The target is the UPF0178 protein HMPREF9453_00014 from Bacillota.

Target sequence: MKVLIDGDGCPVIAETERAAALYGLEVLIFCDTSHLISSRTSRVILVDQGRDAADWAIISAAKKGDLVITQDYGLASLVLSRKAYGFHQNGWQYRDENIESLLMERYEAGKARRSARNHLKGPPKRDKRQNELFFQRLCAFLEKVKDK

Starting nanobody (VHH), numbered sequentially along the chain: QVQLVESGGGLVQAGGSLRLSCAASGRTDRISATGWFRQAPGKEREIVGAIDSVLGNLYYADSVRGRVTISRDYAQNTVYLQMNSLKPEDTAVYYCAASEIVILPRRNVAKYYDYWGQGTQVTVSS

Modelled complex:
Amino acid sequence: MKVLIDGDGCPVIAETERAAALYGLEVLIFCDTSHLISSRTSRVILVDQGRDAADWAIISAAKKGDLVITQDYGLASLVLSRKAYGFHQNGWQYRDENIESLLMERYEAGKARRSARNHLKGPPKRDKRQNELFFQRLCAFLEKVKDK
Amino acid sequence: QVQLVESGGGLVQAGGSLRLSCAASGRTDRISATGWFRQAPGKEREIVGAIDSVLGNLYYADSVRGRVTISRDYAQNTVYLQMNSLKPEDTAVYYCAASEIVILPRRNVAKYYDYWGQGTQVTVSS
């Protein structure tokens, strides 16, 4: 198992690296030019500009049983189709059972934003307690899958 | 840190072949990619090709595609550039460079390489 981080806009890179170190897992961080990330423990992959280029690079590198950290539901859907694991930065797993509902929620939110009557708020501000919760949940996940 | 030493340059007739070597020493565990660059007089330094140890990618510039091969000897920490069917236009100083990151082909330019050799001259006579 490798751990692949969608590095652009990811608030939990350090927590992911910490969890991966506990389980002896290699970490790859994918980013574009505007988000160069320095890491002493992970390998950084500088991808072509644009979100589609990062998605293609991650999907091309992902193998069955790898873990991808991303907040992008579209990328997560592709990750699951590769028989890899997907994990959201809020500390929960993408699954075949939930991915369609998540994609529909994104579609409905996008449709509502185009309506003059329905202006949805953006997500709440993230705090550091969410990052520690992510770490604990990721470790629980890694502990569960190492037995398989 | 990392030190890079190129060797194998020289004078060769058009149509000939050369093999350049890039020996790495020091903290070689931090190298994720090795690139070959060249600079002709009055021109900007340009990539010839690159190899990475993380994804296993191998890249060649269009100007040399089909005429060069990059290979690696892990036991000797050495990367090779085999150049065949050499042309006078290939005359340049050739540099080995290493990066602590992997750079995908469209982004693979000199500014992303942290370590550089001193260069070796290749001269192709007509």

All structures and binding outcomes described here are computational estimates, and none has been measured.

## Step 1: K111->R

The first swap, K111->R in the binder's CDR3, has a neutral predicted effect. Neither lysine nor arginine keeps a steady contact with the target, and the positive charge is preserved, so the interface has little reason to respond. Binder R106 gains a backbone hydrogen bond to target D48, without evident benefit. The starting design remains the incumbent.

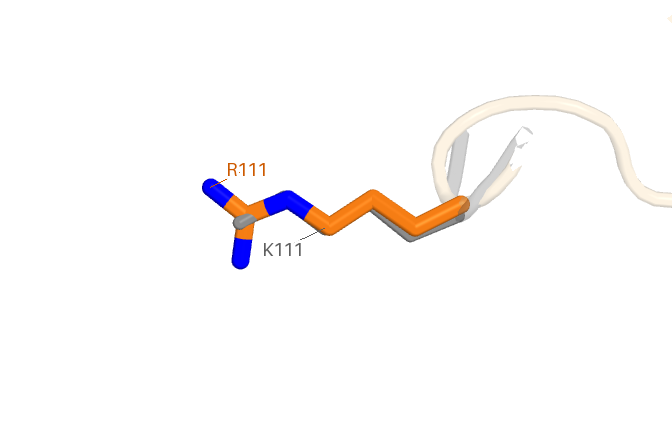
K111->R, with no target residue near enough to draw; close-ups show the old side chain in gray, the new one in orange and target residues in blue. Dashes in these pictures mark polar contacts in a single prediction; the text goes by what most predictions agree on, which may be fewer bonds.

## Step 2: L58->I + R107->K + A110->E

For L58->I + R107->K + A110->E, one swap in CDR2 and two in CDR3, the predicted effect is positive. Positions 58 and 110 have no lasting target contact before or after. R107 lies against target L46 and D48 and hydrogen-bonds to the backbone of target V47, all of which the lysine gives up. Meanwhile, R30 in CDR1 gains hydrogen bonds to the backbone of target S39 and R40. These contacts do not clearly explain the gain, and no single swap can be credited. All three are carried forward.

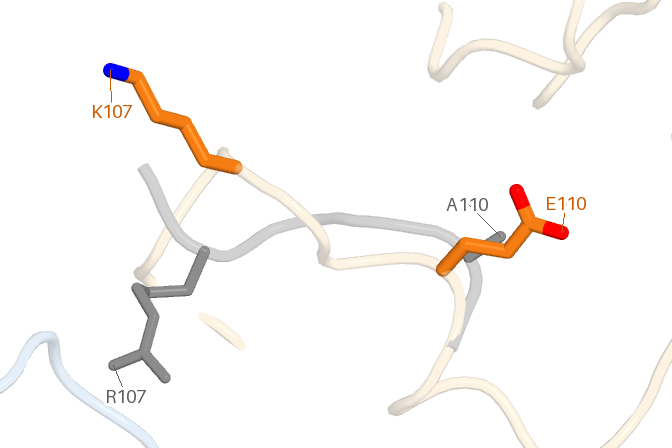
R107->K + A110->E, with the old binder laid onto the new pose and no target residue near enough to draw.

## Step 3: Y112->T

Y112->T in CDR3 has a strongly negative predicted effect. In the incumbent, the tyrosine rests against target T33, in a loop, and L46, on a strand. With threonine, the binder cannot be placed reliably on the target. The short side chain retains a hydroxyl but probably cannot cover the nonpolar surface that the ring reaches. The swap is dropped.

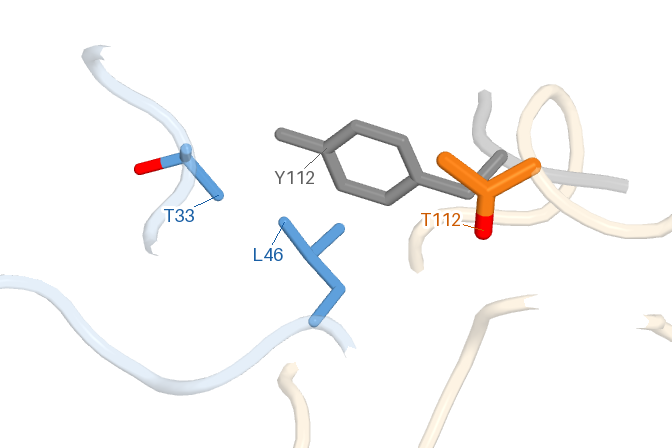
Y112->T beside target T33 and L46.

## Step 4: R30->Y + I101->Y + L104->F

The predicted effect of R30->Y + I101->Y + L104->F is strongly negative. Beforehand, binder R30 bonds to the backbone of target S39 and R40. In CDR3, I101 sits against target V44 and L46, while L104 touches target I45 and pairs its backbone with that of L46. The variant has no dependable pose. Aromatic rings may crowd a strand that suits aliphatic side chains, but the swaps cannot be judged separately. The incumbent stands.

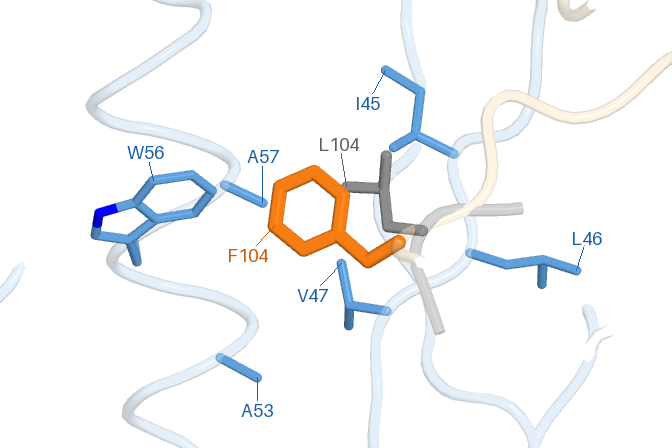
L104->F with target I45, L46, V47, A53, W56 and A57.

## Step 5: L55->Q

In CDR2, L55->Q gives a negative predicted effect. Leucine makes a hydrophobic contact with target I45, whereas glutamine only grazes I45 and the helix residue A61. Binder R30 also loses its hydrogen bond to target S39. A polar amide is plausibly a poorer partner for isoleucine, and L55 is retained.

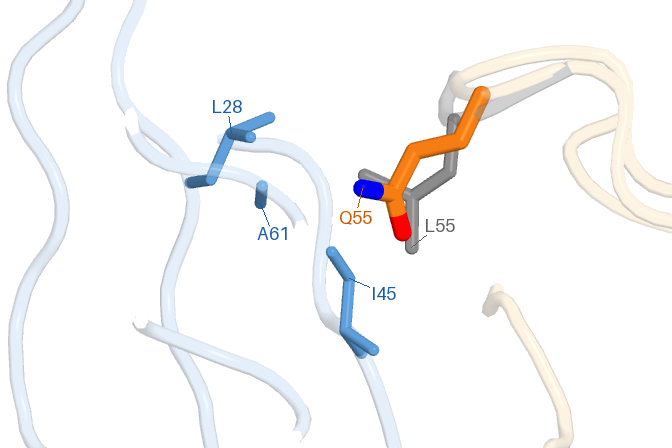
L55->Q near target L28, I45 and A61.

## Step 6: V102->I + L104->F + Y112->R

Combining V102->I + L104->F + Y112->R in CDR3 has a strongly negative predicted effect. In the incumbent, V102 forms backbone hydrogen bonds with target V44 and L46, and L104 does so with L46, much as neighbouring strands pair in a sheet. Both side chains meet target I45. No reliable complex emerges for the variant, which is discarded. Added bulk along the strand could be responsible, as could replacing the Y112 ring with a charged group beside target T33 and L46.

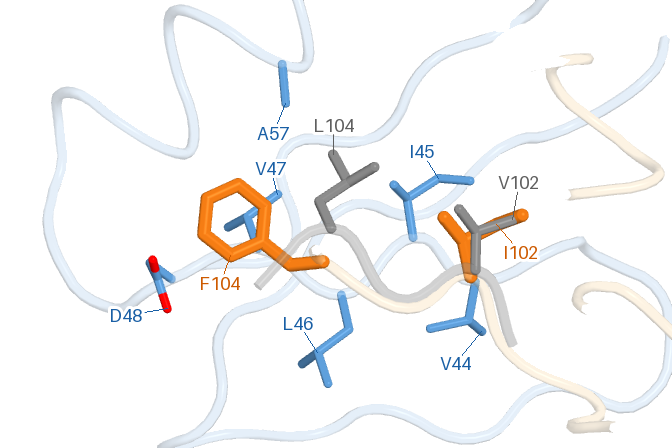
V102->I + L104->F, laid onto the earlier design's pose, with target V44 to D48 and A57.

## Step 7: I103->F

The single CDR3 swap I103->F is strongly negative in its predicted effect. Isoleucine only brushes target L46, while phenylalanine makes fuller contact with it, so the contacts do not explain the loss. Touching more of the target does not by itself make a better design. The incumbent keeps I103.

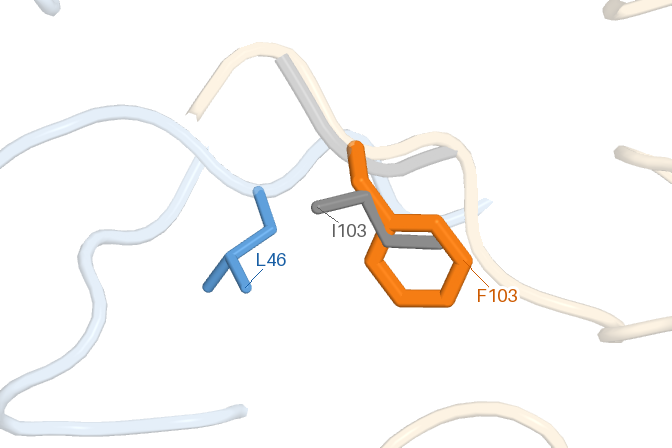
I103->F next to target L46.

## Step 8: D29->Y + S32->G + V102->E

With D29->Y + S32->G + V102->E, the predicted effect is strongly negative. The incumbent's CDR1 holds target R43 through a backbone hydrogen bond from D29 and a hydrogen bond from S32, while the variant has no trustworthy placement. Tyrosine removes a negative charge near that arginine, glycine removes a hydroxyl, and glutamate brings a charge to where V102 meets hydrophobic target I45. Any of these could contribute, and none is kept.

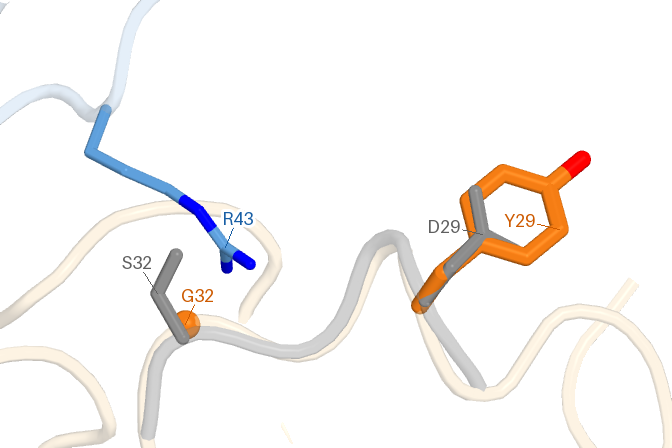
D29->Y + S32->G, laid onto the earlier design's pose, with target R43.

## Step 9: D29->E + L55->N + Y112->F

D29->E + L55->N + Y112->F, spanning all three CDRs, has a large negative predicted effect. The original residues engage target R43, I45, and T33 with L46, respectively, but the new pose is too uncertain to interpret. Asparagine at 55 may repeat the polarity problem suggested by glutamine. The other swaps add just a methylene or remove a hydroxyl, yet they cannot be assumed harmless. The incumbent is unchanged.

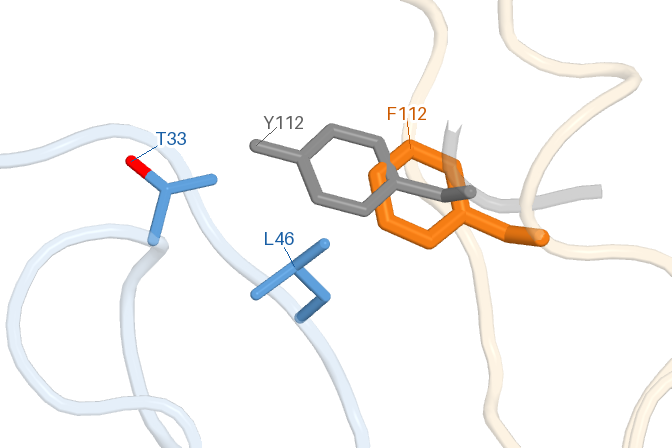
Y112->F with target T33 and L46.

## Step 10: V102->W

V102->W produces a strongly negative predicted effect. Valine lies in the paired stretch of CDR3, against target I45, and with tryptophan no convincing arrangement is found. A small, beta-branched residue favors an extended backbone, whereas the large indole may be hard to accommodate so close to the target. Valine stays.

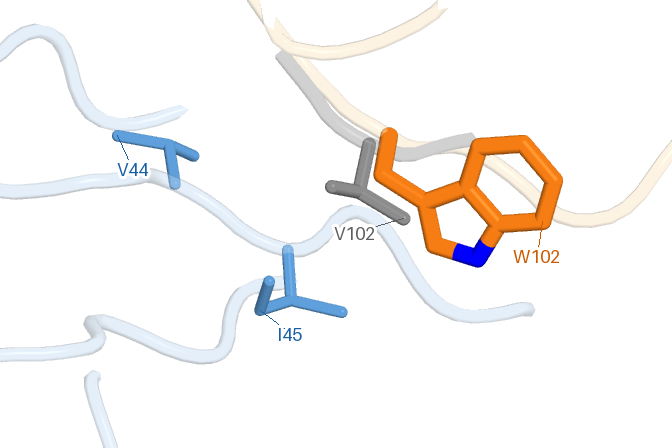
V102->W, laid onto the earlier design's pose, with target V44 and I45.

## Step 11: Y112->G

For Y112->G, the predicted effect is strongly negative. Glycine removes the side chain that meets target T33 and L46, and the binder's position becomes uncertain. Extra flexibility in CDR3 may contribute, but the similar result with threonine points to lost side-chain coverage. The swap is rejected.

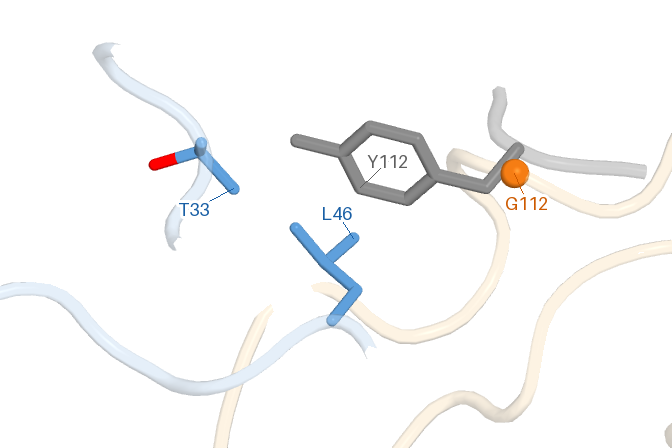
Y112->G beside target T33 and L46.

## Step 12: V102->I + L104->V + P105->V

Together, the CDR3 swaps V102->I + L104->V + P105->V have a negative predicted effect. I102 preserves the contacts of valine. V104 keeps its backbone bond to target L46 but, being shorter, no longer reaches I45. Where P105 only skims target D48, V105 lies against T33, L46 and V47. Elsewhere, binder L55 shifts from target I45 to A61, and binder R30 loses its bond to target S39. Reduced coverage of I45 may outweigh the new contacts, although this step isolates no swap. The incumbent holds.

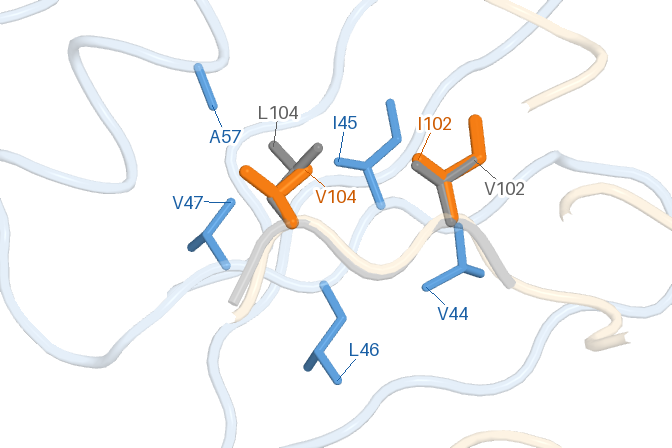
V102->I + L104->V with target V44 to V47 and A57.

## Step 13: A33->Q

The predicted effect of A33->Q, in the binder's CDR1, is positive. Neither residue contacts the target steadily. Binder R106 comes to rest against target T33, while binder R30 loses its hydrogen bonds to target S39 and R40. The benefit may be indirect, perhaps through loop shape, but the contacts leave it unexplained. Q33 joins the incumbent.

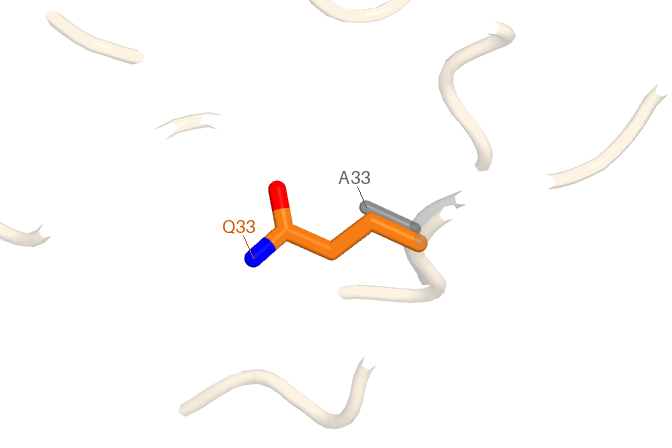
A33->Q, with no target residue close enough to be shown.

## Step 14: Y112->L

Y112->L has a negative predicted effect. Leucine still meets target L46, as tyrosine does in the current incumbent, but binder I103 loses contact with L46 and binder R106 with target T33. A sizeable hydrophobic residue seems to replace tyrosine in part, where threonine and glycine could not, and the ring may also support the surrounding CDR3 loop. Y112 is retained.

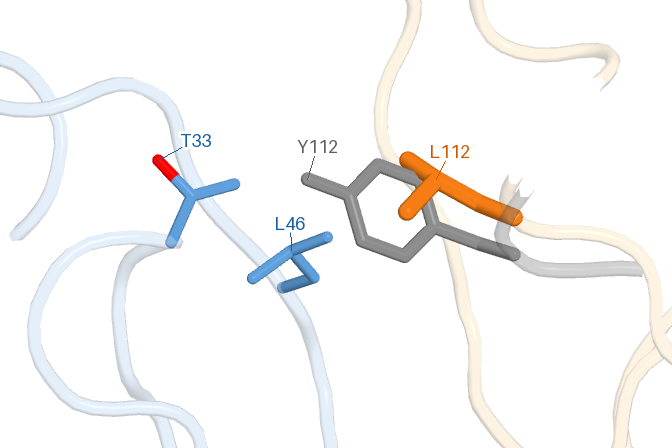
Y112->L near target T33 and L46.

## Step 15: P105->V

Made alone, P105->V gives a positive predicted effect. Proline's glancing contact with target D48 gives way to a valine nestled among T33, L46, V47 and D48, and binder L104 now also reaches target V47. In exchange, binder I103 leaves target L46, and binder R106 loses its contact with target T33 and its salt bridge to D48. Valine suits an extended backbone and probably lengthens the nonpolar fit along the strand. It enters the incumbent, and its benefit suggests that the loss in step 12 involved the accompanying swaps, though that design also lacked Q33.

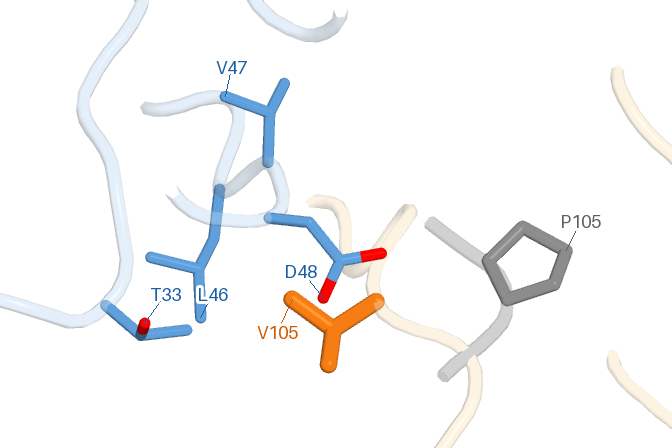
P105->V, with the old binder laid onto the new pose, among target T33, L46, V47 and D48.

## Step 16: V102->Y

For V102->Y, the predicted effect is strongly negative. Tyrosine maintains the backbone bonds to target V44 and L46 and the contact with I45. However, binder D29 loses its backbone bond to target R43, and binder L55 parts from target I45. The ring may displace the neighbouring loops, consistent with the intolerance of bulk suggested by tryptophan. The swap is not adopted.

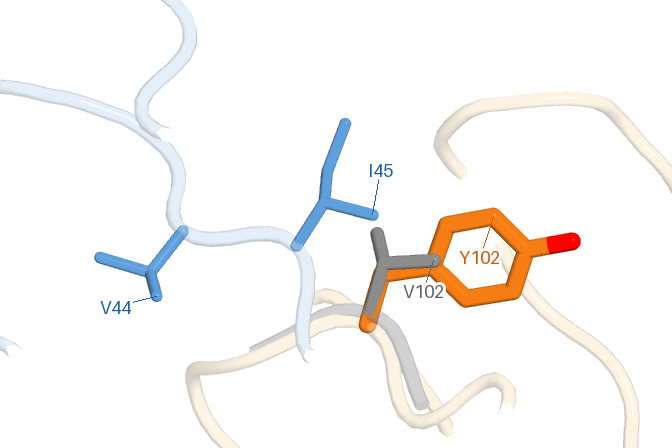
V102->Y beside target V44 and I45.

## The resulting design and the target's preferences

The best design carries A33->Q + L58->I + P105->V + R107->K + A110->E. Relative to the start, the combined predicted effect is strongly positive, and the interface is modelled with confidence.

Final sequence: QVQLVESGGGLVQAGGSLRLSCAASGRTDRISQTGWFRQAPGKEREIVGAIDSVLGNIYYADSVRGRVTISRDYAQNTVYLQMNSLKPEDTAVYYCAASEIVILVRKNVEKYYDYWGQGTQVTVSS

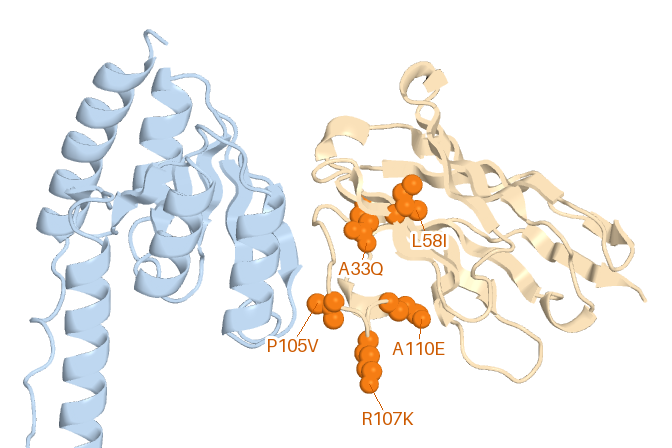
The final complex, with the target in pale blue, the binder in pale orange and side chains that differ from the start as orange spheres.

The predictions favor a binder that pairs CDR3 with the target strand from R43 to V47 and covers its hydrophobic side chains. Binder V102 and L104 supply the backbone bonds, and with I101 and V105 they form an aliphatic surface along that strand. Compact valine is preferred to large aromatics at 102 and to proline at 105. Isoleucine at 101 and leucine at 104 also appear suitable, though they are varied only in combinations.

Around this core, the predictions favor tyrosine at binder position 112 against target L46, and nonpolar leucine at 55 against target I45. The best design also preserves hydrogen bonds from binder D29, I31 and S32 to target R43, and the contact of binder V54 with target L28 and R43. The retained swaps at binder positions 33, 58, 107 and 110 make no steady contact and suggest no clear side-chain rule. On this computed evidence, the changes to avoid are aromatic bulk at 102 or 103, a polar amide at 55, and a smaller, nonaromatic residue at 112.